A lone lysine beside a cluster of acidic residues set the character of this site, on a response regulatory domain-containing protein from bacteria. Domains of this family typically receive a phosphoryl group on a conserved aspartate. The binder was a minibinder of 63 residues, and the two starting sequences were as follows.

Target: MEKGYILVAEDDPVLREVYVKKFSIAGYKIHTANNGEETLTAIEQETPDLLLLDINMPVMDGFSVLEKFPKEERTFPIILLTNFGDDKNRARGEELGADDYFIKSQMTMRKLLEMVDDLMKARRYWNK

Starting binder: MSDAERLRAELLRRLREVIESSSGRLRRLAEQYFSTVRNISDEDIDDILIQSYEQIRSLRERQ

Structure prediction before any mutation:
């Protein structure tokens, strides 16, 4: 069985390619969405085991998506993909129930994989 | 072409476009990343790609 299904909401096609490659090599099933509206559609089609959610997306930003999936009402963790210096956005993400934060300019893909692995292990433990 | 070679080429292309279309701090940042990307290992390209994209995007948005 695969390690789980990750949905990545990221508007840049090259960054999406990086996420797809890294998580596929790590053994995850991965799909992408280009904006908040596509993210909502993808979740409805198949509930992910974890969502990587960029805050700065066109059409519908990441906070709008997060608001539609309150922590008590969803079955999957959400990691916000944030930028350097986003203290207000981190505070708002915490208020809206994000499970963790990845700071793109300061953290490595190895760290992101570790964060994903930890959340996926915790999820499987509680749900099995 | 390997995935790393393709990503490096795409990043260099994006950085060249920024260099040619900008000035000041944005241009200098793009030039610094361009030099870095040409010389780093394939293993590091993903991290630099994400870092450079977000730093350039952030600087462009503040101007």
């Amino acid at each position: 069985m695969e390690k789980g299904y990750i949905l990545v909401a990221e508007d840049d096609p090259v960054l999406r390619e990086v996420y797809v490659k890294k998580f596929s090599i790590a053994g995850y099933k991965i799909h992408t969405a280009n904006n908040g509206e596509e993210t909502l559609t993808a979740i409805e089609q198949e509930t992910p085991d974890l969502l990587l959610l960029d805050i700065n997306m066109p059409v519908m930003d990441g906070f709008s998506v997060l608001e539609k999936f309150p922590k008590e009402e969803r079955t999957f963790p959400i990691i916000l993909l944030t930028n350097f210096g986003d203290d207000k956005n981190r505070a708002r993400g915490e208020e809206l129930g994000a499970d963790d934060y990845f700071i793109k300019s300061q953290m490595t893909m190895r760290k992101l994989l570790e964060m994903v692995d930890d959340l996926m292990k915790a999820r499987r433990y509680w749900n099995k | 072409m390997s995935d790393a070679e393709r990503l490096r080429a795409e990043l260099l292309r994006r950085l060249r476009e920024v260099i040619e279309s900008s000035s000041g701090r944005l241009r200098r940042l793009a030039e610094q990343y361009f030099s870095t990307v040409r010389n780093i290992s394939d293993e590091d390209i993903d991290d630099i790609l994400i870092q450079s994209y977000e730093q350039i995007r952030s600087l462009r948005e503040r101007q």

The lysine was K104 of the target, in a loop; the acidic residues around it were the target's E10, D11, D12 and D54. Beside them lay a greasier helical surface, with V14, L15 and V18 flanked by E17, K21 and K22. The binder met the site with its first and third helices. From helix 1, R6 paired with the target's E17 and R14 with its D12, while E10 lay against V14. From helix 3, L49 and I50 covered nonpolar surface, D47 reached the backbone of M109, Y53 sat over D12 and L15, E54 paired with K104, and R57 paired with D11.

Structures and outcomes alike were computed, never measured, so every effect described here is a likely but unconfirmed prediction. Each mutant was compared with the reference, meaning the best design so far.

The first mutant was E54D, on helix 3 of the binder. It was predicted to be neutral, and the reference stayed as it was. E54 had paired with the target's K104 and rested on N83 and K104, with its charge uncomfortably close to the target's E10. D54 of the binder kept the contact with N83 and K104 but lost the salt bridge, and its side chain gained hydrogen bonds to S105 and to the backbone of F84 and S105. The gains and losses may simply have offset each other.

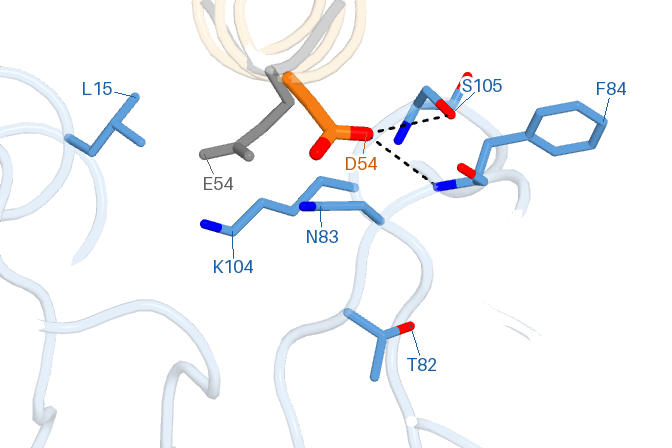
The E54D edit, with the old side chain in gray, the new one in orange and the target's L15, T82, N83, F84, K104 and S105 in blue. In every panel, a dashed line is a polar contact in that particular model; a bond that most other predictions lack is treated as absent in the text.

Next came Q55E, one position along the same helix. By the model it was no more and no less likely to bind, and it was not carried forward. Q55 had only grazed the target's S105, and E55 did the same. A side chain with so little contact probably had little to gain or lose from a new charge.

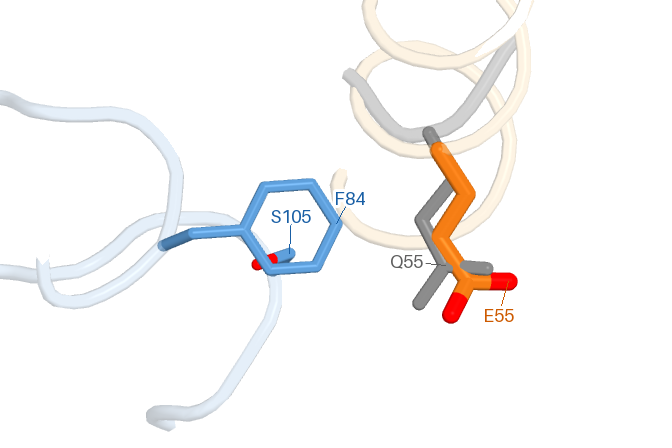
The Q55E edit, drawn with the target's F84 and S105.

The D3F/L49F mutant changed both helices at once. It was predicted to bind better than the reference and replaced it. On helix 1, D3 had made only marginal contact with the target's K21, whereas F3 lay across E17, V18 and K21. On helix 3, F49 covered V14 and L15 just as L49 had. The new contacts came from F3, whose broad nonpolar ring plausibly suited V18, but the two edits were not tested apart, so the gain belongs to the pair.

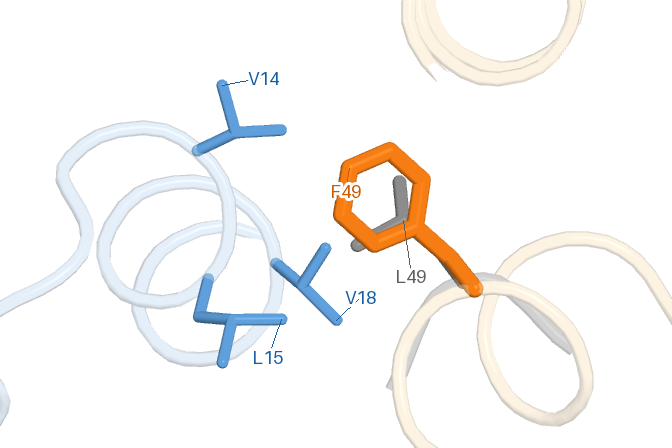
The L49F edit, drawn with the target's V14, L15 and V18.

D47V followed, at the part of helix 3 facing the target's T108 and M109. This mutant was predicted to bind far worse, and the reference was kept. D47 had rested on T108 while its side chain hydrogen-bonded to the backbone of M109. With V47 the model settled on no reliable placement, so there were no new contacts to read. Valine's side chain cannot form a hydrogen bond, which may be why the swap was so costly.

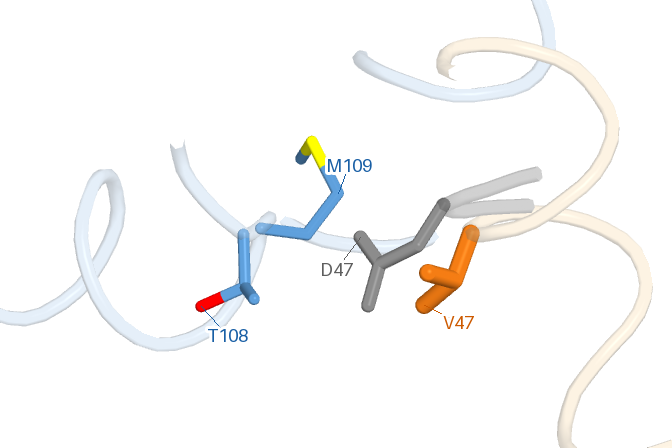
The D47V edit, drawn with the target's T108 and M109.

In the E10K/Y53V mutant, one edit fell on each binding helix. Together they were predicted to be deleterious, and neither was kept. K10 of the binder still touched the target's V14 and added a salt bridge with E17. Y53 had covered D12 and L15, while V53 merely brushed D12. The smaller side chain's lost contact is a plausible cause, though the pairing leaves the share of each edit unknown.

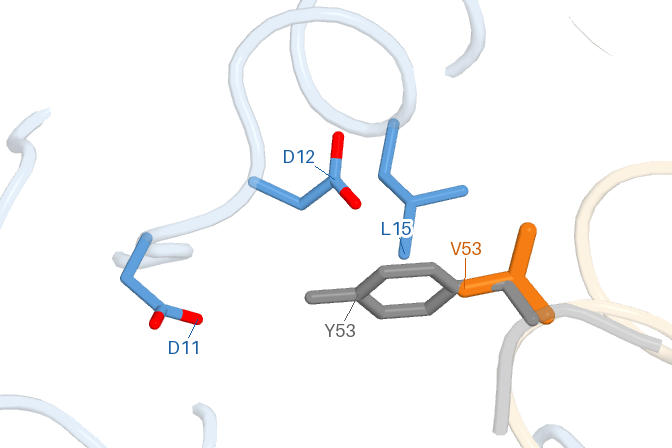
The Y53V edit, drawn with the target's D11, D12 and L15.

D46G removed a side chain from helix 3 near the target's K22. It was predicted to be neutral, and the reference carried on unchanged. D46 had formed a salt bridge with K22; G46 had only slight contact with V18. The model therefore seemed to place little value on that charge pair, perhaps because it was exposed to water.

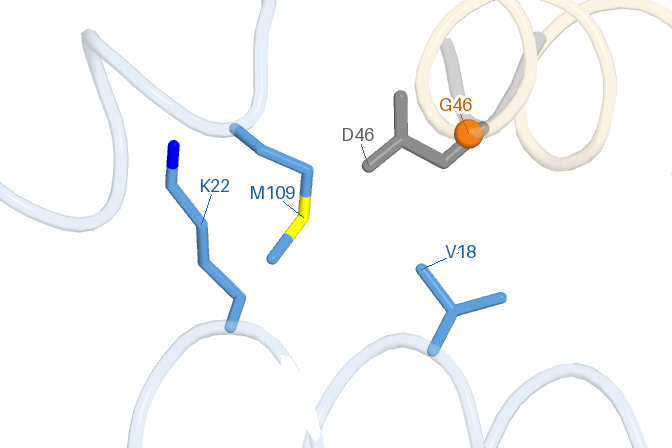
The D46G edit, drawn with the target's V18, K22 and M109.

I50N put a polar side chain in the middle of the helix 3 contact surface. The mutant was much less likely to bind, by the model, and was dropped. I50 had lain against the target's K104 and M109, and N50 came with no dependable pose. Asparagine's polar group was probably a poor replacement for a nonpolar side chain resting on M109 and the carbon chain of K104.

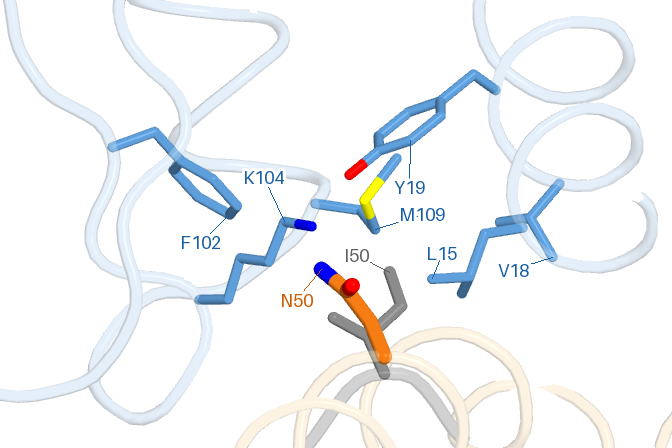
The I50N edit, drawn with the target's L15, V18, Y19, F102, K104 and M109.

The F3W/E54K mutant edited the new aromatic on helix 1 and returned to position 54. It was predicted to bind far worse, so F3 and E54 remained in the reference. F3 had covered the target's E17, V18 and K21, and E54 had paired with K104. Neither replacement could be placed with confidence. K54 would have set a positive charge near the positive K104, a likely source of repulsion, but W3 may have contributed and the two effects cannot be separated.

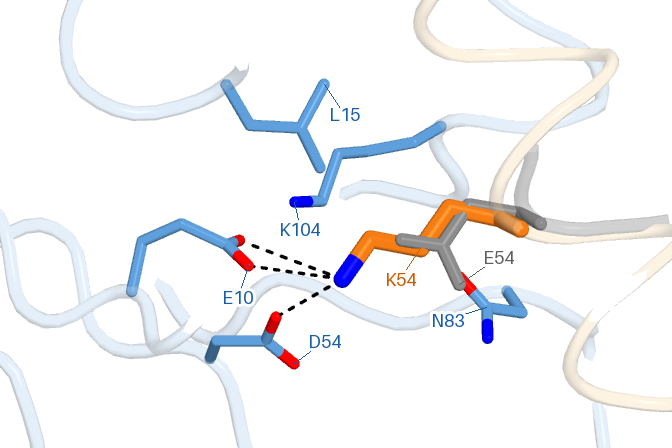
The E54K edit, drawn with the target's E10, L15, D54, N83 and K104.

R57K tested a different positive side chain close to the target's acidic cluster. It was predicted to be neutral and was not adopted. R57 had formed a salt bridge with D11 and a hydrogen bond to the backbone of N56, despite lying near the like-charged K104. K57 made only light contact with D11 and N56. Keeping a positive charge near D11 may have been enough to hold the prediction level.

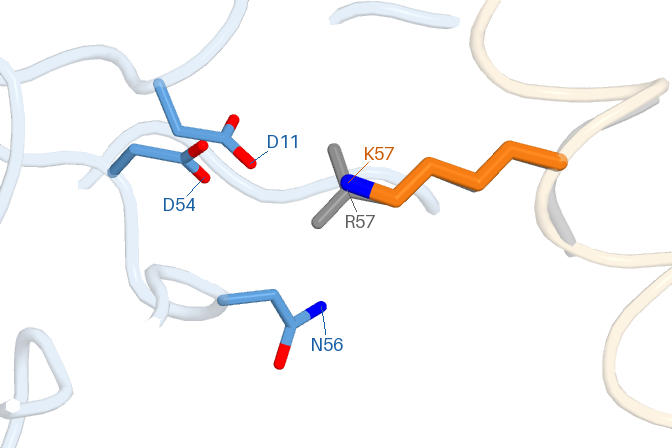
The R57K edit, drawn with the target's D11, D54 and N56.

L7F enlarged a nonpolar side chain on helix 1. The model judged this mutant far less likely to bind, and L7 stayed. L7 had rested against the target's V18, while F7 had no trustworthy position. Since both side chains are nonpolar, the added bulk is the likelier problem, though without a clear pose this remains a guess.

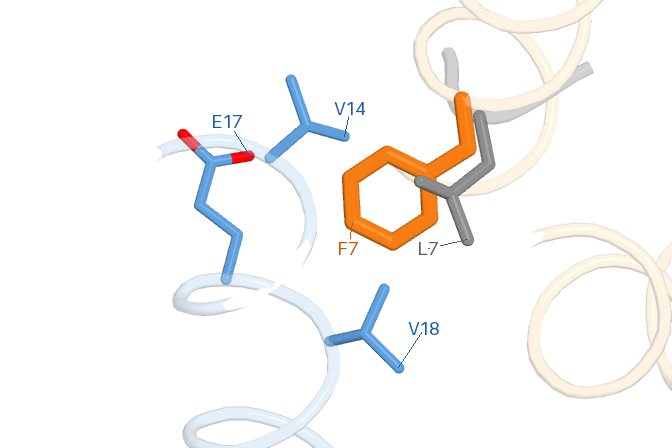
The L7F edit, drawn with the target's V14, E17 and V18.

R6P changed the neighboring position on helix 1. It was predicted to bind worse, and the reference was retained. R6 had formed a salt bridge with the target's E17; P6 held no lasting contact with the target. Proline has no charge to offer E17, which fits the loss.

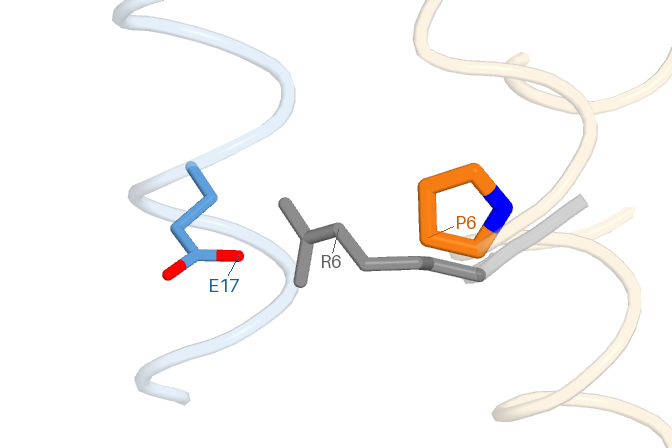
The R6P edit, drawn with the target's E17.

R57W returned to the position beside D11, this time with a large aromatic. The prediction was far worse, and R57 was kept. The arginine's salt bridge with D11 and its hydrogen bond to the backbone of N56 had no readable replacement, because W57 was not placed reliably. Tryptophan is neutral, so it could not have balanced the acidic D11 as arginine or lysine might.

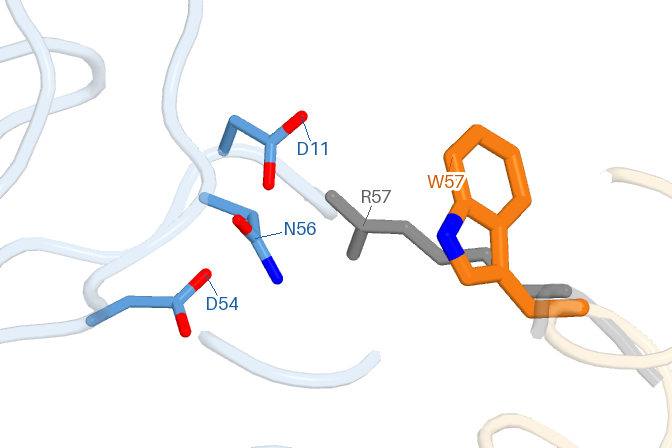
The R57W edit, drawn with the target's D11, D54 and N56.

D46A revisited the position facing K22. This edit was predicted to be beneficial, and the mutant became the new reference. A46 gave up the salt bridge with the target's K22 and kept only faint contact with V18 and K22, while Q55 of the binder now rested on S105. Alanine favors a helix more than glycine does, which may explain why it did better here than G46, but the contacts account for little of the gain.

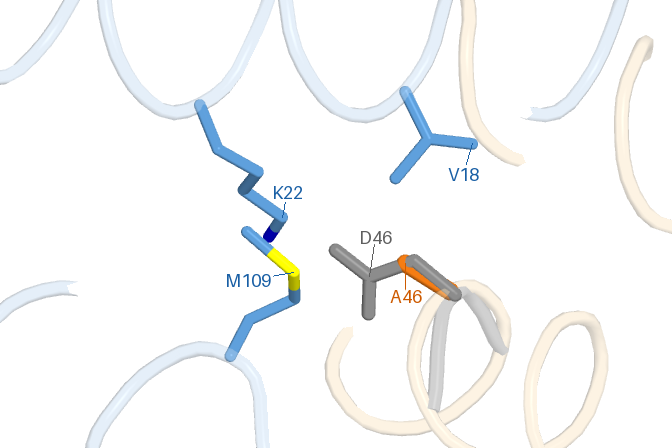
The D46A edit, drawn with the target's V18, K22 and M109.

R57Q kept a polar side chain at position 57 but removed its charge. The mutant was predicted to bind worse and was set aside. R57 had paired with the target's D11, and Q57 found no stable contact at all. The lost positive charge again offers the simplest explanation.

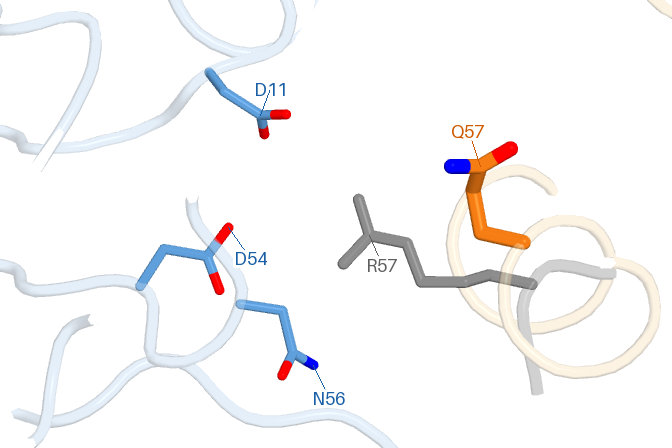
The R57Q edit, drawn with the target's D11, D54 and N56.

The Y53P/R57S mutant altered two positions one helical turn apart. It was predicted to be strongly deleterious, and the reference did not change. Y53 had covered the target's D12 and L15, and R57 had paired with D11; P53 and S57 held no steady contact with the target. Elsewhere, R14 left V14 and E54 lost K104, while I50 shifted toward L15 and V18. Proline fits poorly within a helix and may have disturbed this one, but the loss cannot be divided between the edits.

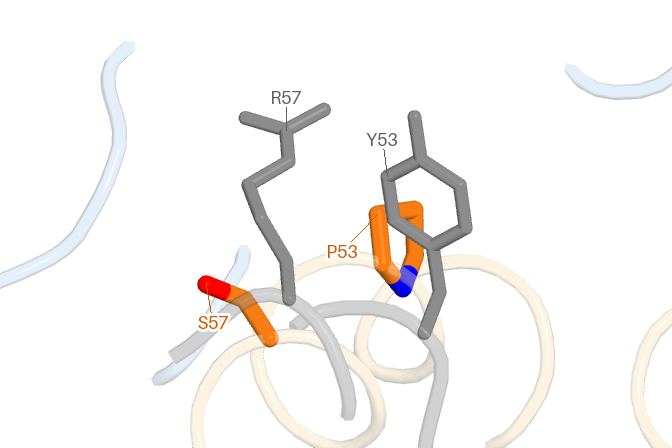
The Y53P and R57S edits, with the old binder laid onto the new pose and no target residue close enough to be drawn.

E54A replaced the acidic side chain near K104 with a small nonpolar one. It was predicted to bind far better, and it became the reference. E54 had formed a salt bridge with the target's K104, rested on N83 and K104, and made a hydrogen bond from its own backbone to N83. A54 gave up the salt bridge but still lay against N83 and K104, and added S105. Removing a negative charge from the neighborhood of the target's acidic residues may have helped, although the contacts do not explain so large a gain.

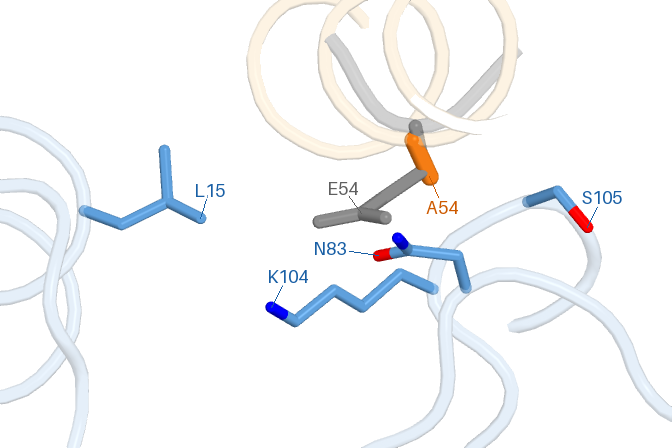
The E54A edit, drawn with the target's L15, N83, K104 and S105.

That mutant was the overall best, predicted to bind far better than the starting design. It carried four edits: D3F, D46A, L49F and E54A.

Final binder: MSFAERLRAELLRRLREVIESSSGRLRRLAEQYFSTVRNISDEDIADIFIQSYAQIRSLRERQ

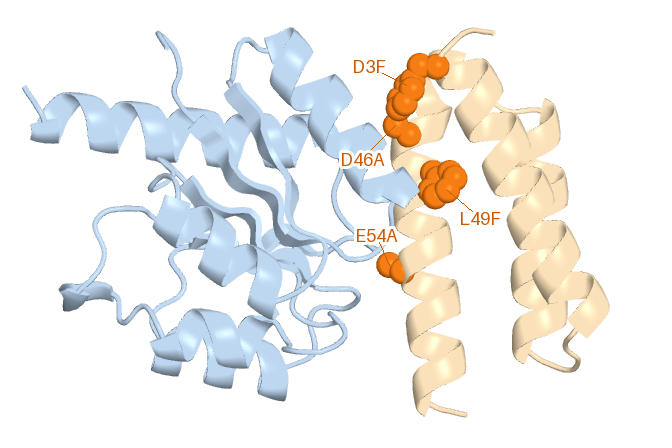
The whole final complex, with the target in pale blue, the binder in pale orange and the side chains that differ from the start as orange spheres.

Taken together, the predictions favored a binder that covered the target's V14, L15 and V18 with nonpolar side chains and met its acidic residues with positive ones. F3, L7 and F49 served the first need, though F3 and F49 were only tested together, and the extra bulk of L7F was disfavored. I50 needed to stay nonpolar over K104 and M109. D47 was best left able to hydrogen-bond to the backbone of M109.

Position 57, beside D11, called for a positive charge: lysine held level with arginine, while neutral glutamine and tryptophan fell behind. R6 appeared to play a similar part opposite E17. Y53 was worth keeping over D12 and L15, although both of its replacements were tested alongside other edits.

The salt bridges to K22 and K104 proved expendable in the model. Alanine was favored at positions 46 and 54, whereas aspartate at 54 changed nothing and lysine there was tried only with F3W. What to avoid, then, was a polar residue in place of I50, a neutral one in place of R57, and the assumption that every charge pair earns its place.